Side-chain swaps in an antibody Fv against a polymerase beta nucleotidyltransferase domain-containing protein

The target, from Endozoicomonas montiporae: MSETICEQEKTDAIYLYGSRSKGTERADSDWDIAVLFSDYMEDLLERTARPQLLESKLESLLPDHDISIVDLREVPVPLQWNIIQGIKLYDRGIPVVRRMENAIISAWEKDYER

The starting Fv, numbered sequentially along each chain: VH: QVQLKQSDAELVKPGASVKISCKASGYNLIFSYSHWVKQKPEQGLDWIGYINIYWGTAKYNEKFKDKVTLTADKSSSTASMHLNSLTSEDSAVYFCKRSRDEVIYWGQGTTLTVSS VL: DILMTQSHKFMSTSVGDRVSITCKASQDIKKVVAWYQQKPGRSPKVLIYSTSIRYTGVPDRFTGSGSGTDFTLTISNVQSEDLTDYFCQQYFSGTTTFGVGTKLELK

All structures and effects on binding described here were computed, not measured in a laboratory.

1. Heavy S99E + light A34S + light Y49K was predicted to be severely damaging, leaving no reliable bound structure. In the starting design, heavy Ser99 in CDR-H3 lay against target Asp43 and hydrogen-bonded to the backbone of target Leu44. Light Tyr49, a framework residue, covered target Leu44, Leu45 and Thr48, while light Ala34 only grazed Leu45. An acid beside an aspartate and a charge on a greasy patch were both plausible culprits.

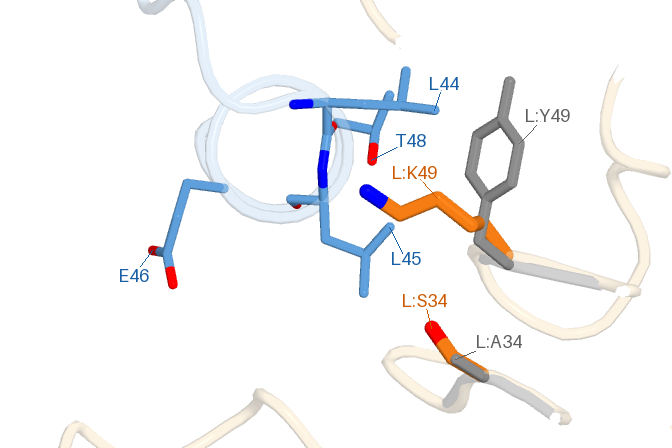
Light Y49K and A34S overlaid on the earlier pose near target Leu44, Leu45, Glu46 and Thr48, with old side chains gray, new ones orange and target residues blue. Throughout, dashed lines are the polar contacts of just the one model drawn; the description keeps to bonds found in a majority of the models.

2. Heavy S99D + heavy I104L + light S50L was expected to reduce affinity sharply, and its placement was uncertain. Aspartate at heavy 99 would again have put an acid beside target Asp43. However, heavy Ile104 had rested on target Leu44 and light Ser50 had brushed target Thr48, so altered shapes there could also have contributed.

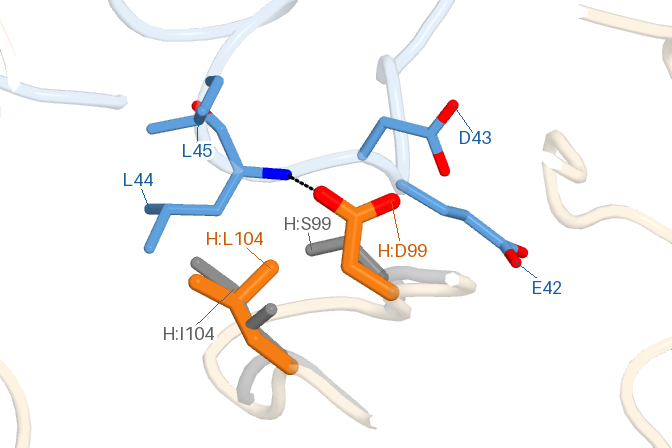
Heavy S99D and I104L with target Glu42, Asp43, Leu44 and Leu45.

3. Heavy S99N alone was predicted to be very damaging, with no dependable docking. Asparagine is neutral and can hydrogen-bond, so charge repulsion could not be the whole story at this position. More likely, the space against target Asp43 and the Leu44 backbone was too tight for something larger than serine.

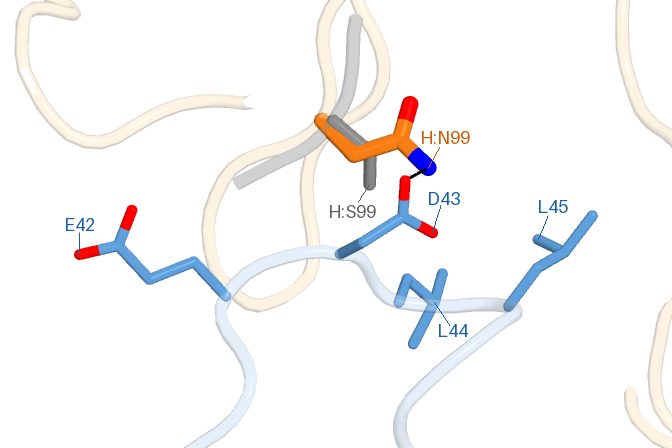
Heavy S99N beside target Glu42, Asp43, Leu44 and Leu45.

4. For heavy S99Y + light Y49R + light S50R, the prediction was a large loss of affinity and no settled complex. Tyrosine added a whole ring where serine had fitted against target Asp43. The arginines brought charge toward target Leu44, Leu45 and Thr48, where light Tyr49 had lain. Either change could have spoiled the fit.

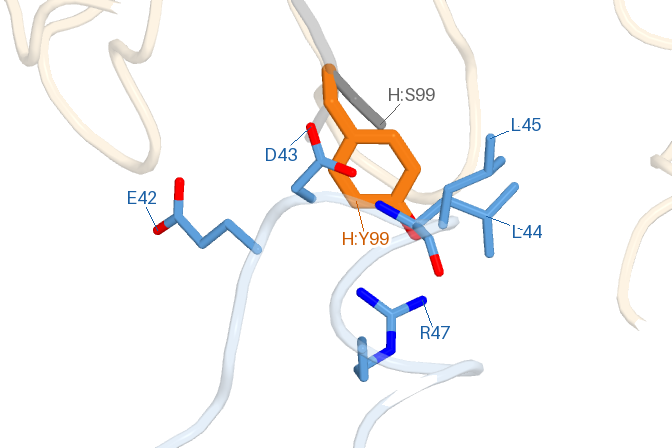
Heavy S99Y overlaid on the earlier pose, with target Glu42, Asp43, Leu44, Leu45 and Arg47.

5. Light K30R was predicted to be advantageous and became the working design. The CDR-L1 lysine had formed salt bridges with target Glu55 and Glu59 while leaning on Gln52 and Glu55. Arginine kept the salt bridges and leaned on target Ser56 instead. Its broad guanidinium group probably suited these glutamates, which sit on the same face of a helix. The gain came despite heavy Asp101 losing its hydrogen bond to target Tyr40.

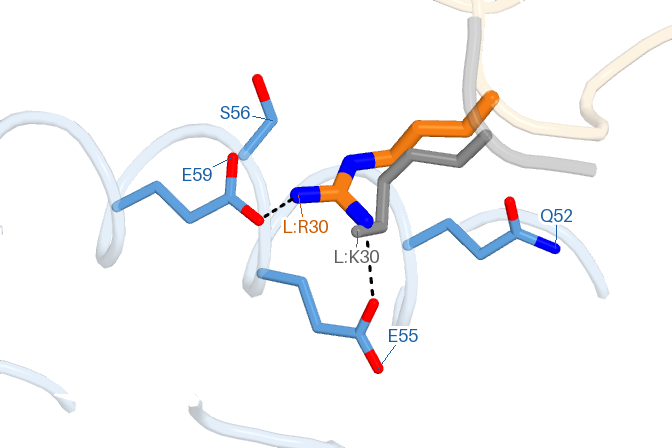
Light K30R with target Gln52, Glu55, Ser56 and Glu59.

6. Heavy F31H + heavy S99K + heavy D101A was expected to reduce affinity greatly, and the Fv could not be placed with confidence. Heavy Phe31 had only skimmed target Glu42, and heavy Asp101 had bonded to target Arg47 through its backbone, which alanine also has. That made Lys99 the likeliest suspect: its charge complemented target Asp43, but it was far longer than serine.

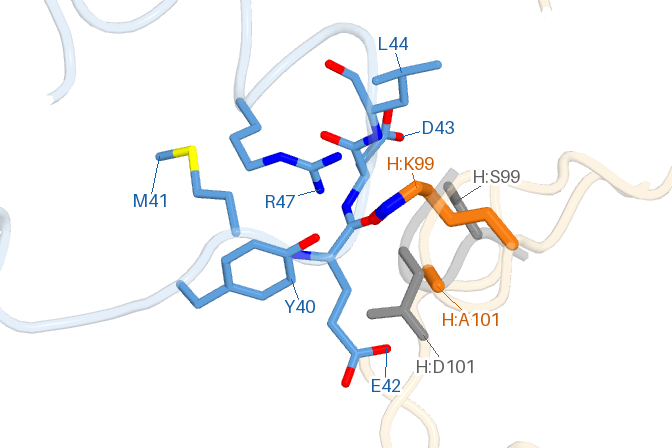
Heavy S99K and D101A among target Tyr40, Met41, Glu42, Asp43, Leu44 and Arg47.

7. Heavy D101G was predicted to be tolerated, with essentially no change, and was not kept. Glycine made the same backbone hydrogen bond to target Arg47 as aspartate, suggesting that the side chain mattered little in this design. A backbone hydrogen bond between heavy Tyr33 and target Glu42 disappeared at no apparent net cost.

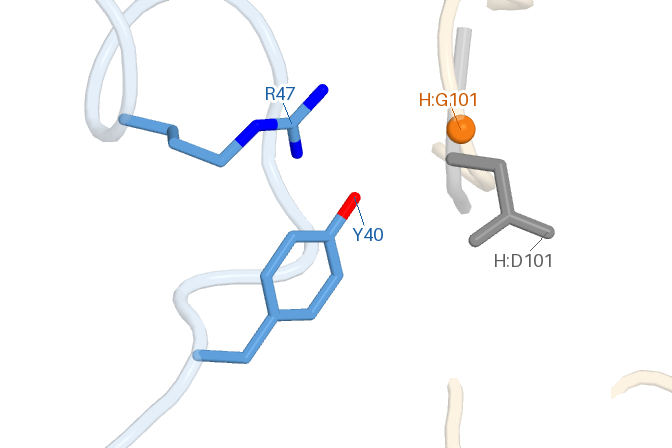
Heavy D101G with target Tyr40 and Arg47.

8. On its own, light Y49R was predicted to be severely damaging and gave no trustworthy binding mode. This step isolated a swap from step 4. Tyrosine had offered a flat, largely nonpolar face to target Leu44, Leu45 and Thr48. Arginine presumably matched that surface poorly, and its charge would be costly to bury against leucines.

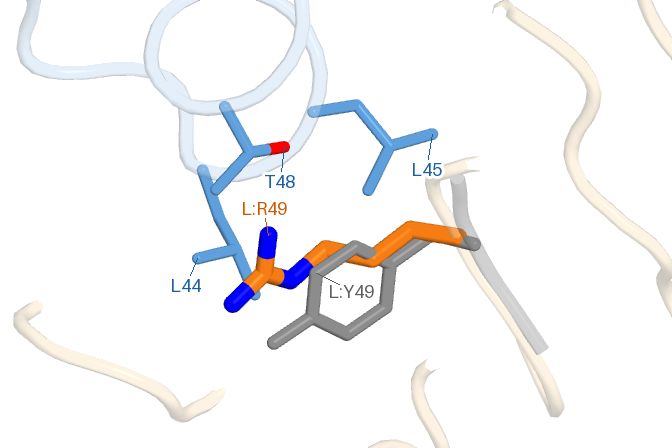
Light Y49R overlaid on the earlier pose, with target Leu44, Leu45 and Thr48.

9. A steep drop in affinity was expected from heavy S32T + light Y49W + light Y91M, whose bound position was unresolved. Heavy Ser32 had made a backbone hydrogen bond with target Glu42, and light Tyr91 in CDR-L3 had sat on target Leu45 and Ala49. Tryptophan at light 49 may have been too bulky for the leucine patch, or methionine a poor substitute for the ring at light 91. The combination could not separate these possibilities.

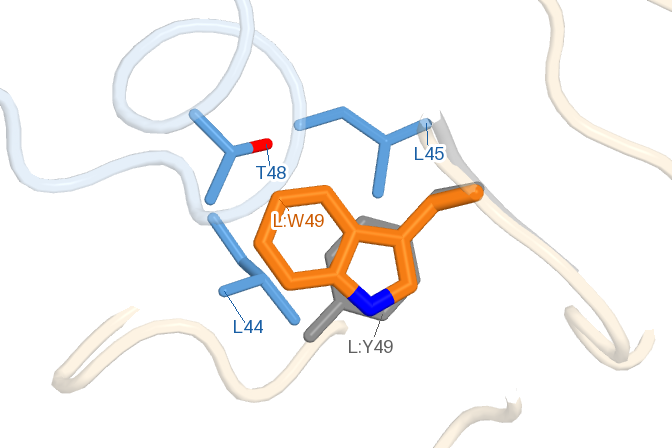
Light Y49W overlaid on the earlier pose, with target Leu44, Leu45 and Thr48.

10. Heavy E102N + heavy V103Y + light V32L was expected to enhance affinity greatly, and all were carried into the working design. Light Leu32 kept valine's contacts with target Ala49 and Gln52 and also reached Leu53. Heavy Asn102 replaced a salt bridge to target Arg47 with a hydrogen bond, removing a negative charge that had sat near target Glu74. Heavy 103 made no lasting contact as either valine or tyrosine.

Elsewhere, heavy Asp101 regained hydrogen bonds to target Tyr40 and the Glu42 backbone, and heavy Ile104 extended onto target Leu45. Heavy Lys97 lost a salt bridge to target Asp43, while heavy Tyr33 and light Lys31 lost backbone hydrogen bonds to target Glu42 and Gln52, respectively. Fuller nonpolar packing and less repulsion were reasonable explanations, but no swap was tested alone.

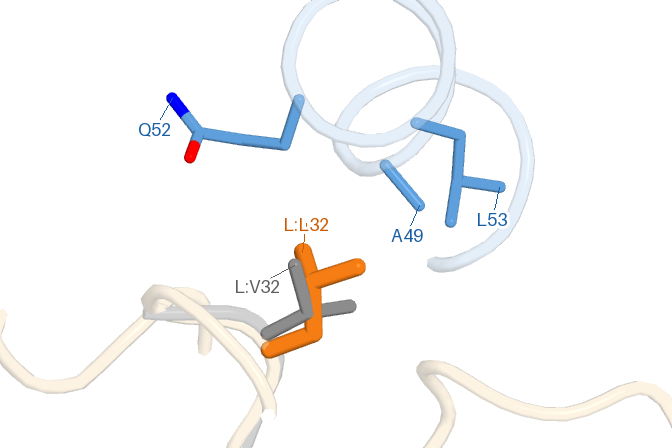
Light V32L with target Ala49, Gln52 and Leu53.

11. Light G94S was predicted to be neutral, so the working design kept glycine. Neither residue at this CDR-L3 position touched the target consistently, which probably left the added hydroxyl with nothing to contribute.

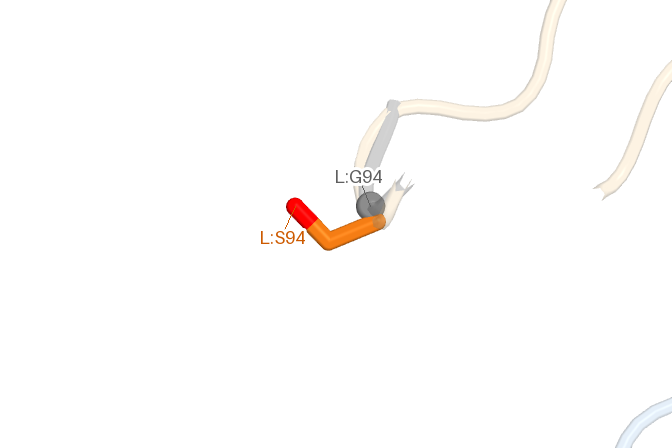
Light G94S, with no target residue near enough to be drawn.

12. Heavy S99A + light S50V + light Y91L was predicted to be damaging, though the complex stayed defined. Heavy Ala99 still fitted against target Asp43, consistent with a size limit, but lacked serine's hydrogen bond to the Leu44 backbone. Light Leu91 held target Leu45 but lost Ala49, and heavy Ile104 came off target Leu44. These losses apparently outweighed closer contact between light Val50 and target Thr48 and a restored salt bridge from heavy Lys97 to target Asp43.

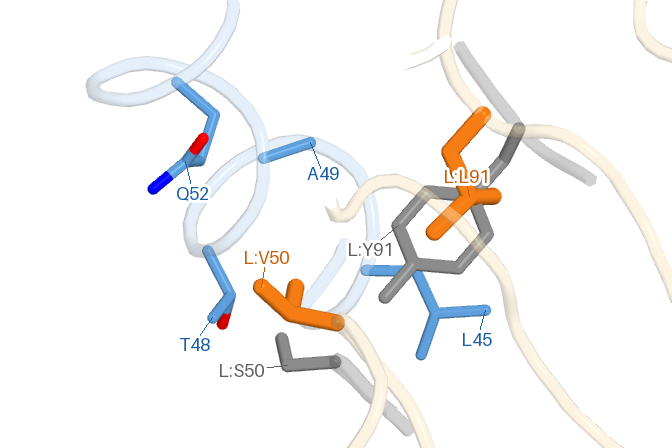
Light Y91L and S50V with target Leu45, Thr48, Ala49 and Gln52.

13. Heavy I30K + heavy R100N + light Y91V was expected to reduce affinity substantially. Heavy Asn100 gave up arginine's salt bridge to target Glu42, and heavy Lys30, like the isoleucine before it, hardly met that glutamate. Light Val91 only grazed target Leu45 and Ala49, and heavy Ile104 lost Leu45. A new hydrogen bond from light Ser50 to target Thr48 did not compensate. The lost charge pair and thinner packing probably both mattered.

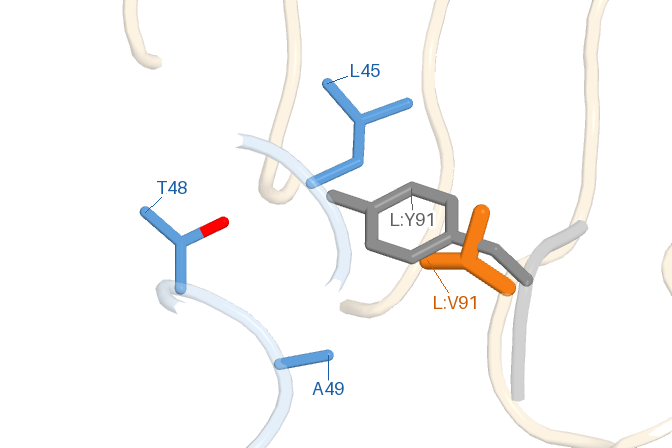
Light Y91V with target Leu45, Thr48 and Ala49.

14. Light K31R was predicted to be tolerated without real gain and was not adopted. Lysine had scarcely reached target Gln52, whereas the new residue lay against it and made a backbone hydrogen bond. Neighboring light Arg30 lost a hydrogen bond to that same glutamine, so the swap seemed to trade one contact for another.

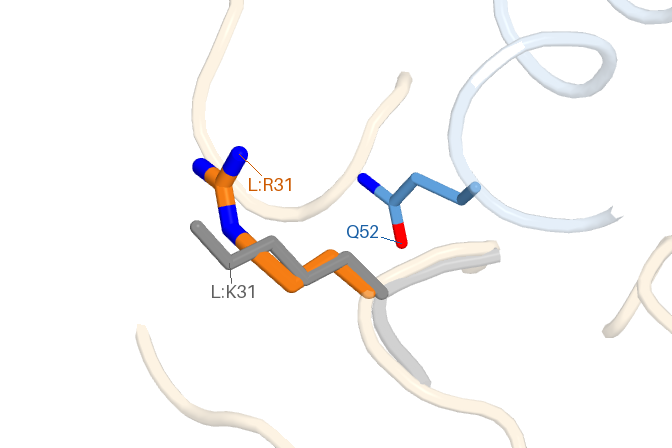
Light K31R beside target Gln52.

15. Heavy S99K + light L32I + light F92E was predicted to be highly damaging, with no credible bound arrangement. Lysine again put a long side chain in serine's place against target Asp43. Isoleucine changed the branching of a residue that had spanned target Ala49, Gln52 and Leu53, and glutamate put a charge where light Phe92 had contacted Leu53. Any of these could have contributed.

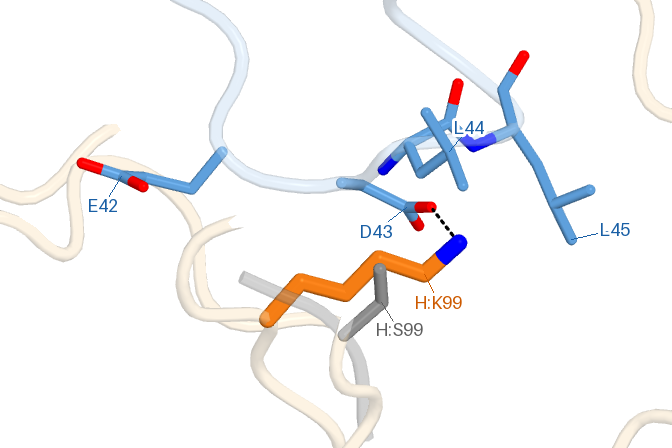
Heavy S99K with target Glu42, Asp43, Leu44 and Leu45.

The best design was the one from step 10, carrying heavy E102N + heavy V103Y + light K30R + light V32L. It had a confidently modelled interface and was predicted to bind far better than the start.

Its sequence: VH: QVQLKQSDAELVKPGASVKISCKASGYNLIFSYSHWVKQKPEQGLDWIGYINIYWGTAKYNEKFKDKVTLTADKSSSTASMHLNSLTSEDSAVYFCKRSRDNYIYWGQGTTLTVSS VL: DILMTQSHKFMSTSVGDRVSITCKASQDIRKLVAWYQQKPGRSPKVLIYSTSIRYTGVPDRFTGSGSGTDFTLTISNVQSEDLTDYFCQQYFSGTTTFGVGTKLELK

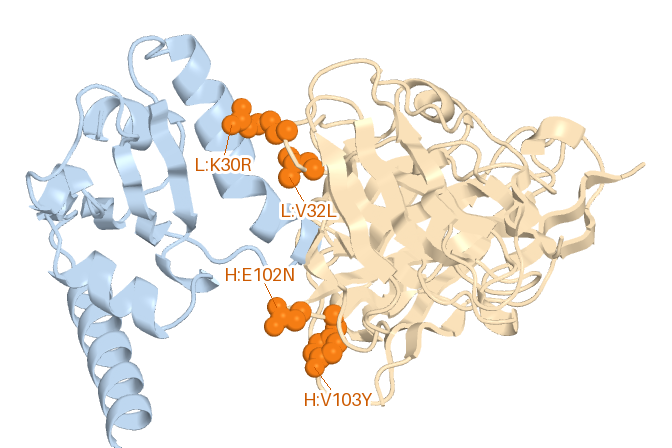
The final complex, with the target pale blue, the binder pale orange and side chains that differ from the start as orange spheres.

Along the target's helical surface, the predictions favored nonpolar cover: light Tyr49, light Tyr55 and heavy Ile104 around target Leu44, light Tyr91 over Leu45 and Ala49, and light Leu32 and Phe92 against Leu53. Arginine at light 30 was preferred to lysine for target Glu55 and Glu59.

Around the target's loop, they favored a small hydrogen-bonding serine at heavy 99. The best design also paired heavy Arg100 with target Glu42 and neutral heavy Asn102 with target Arg47, although these positions, like light 32, were only varied in combinations. Heavy 101, light 31 and light 94 accepted the single swaps tried.

The predictions argued most clearly against anything larger than serine at heavy 99 and against a positive charge at light 49. Less directly, they discouraged replacing the ring at light 91 with a smaller side chain.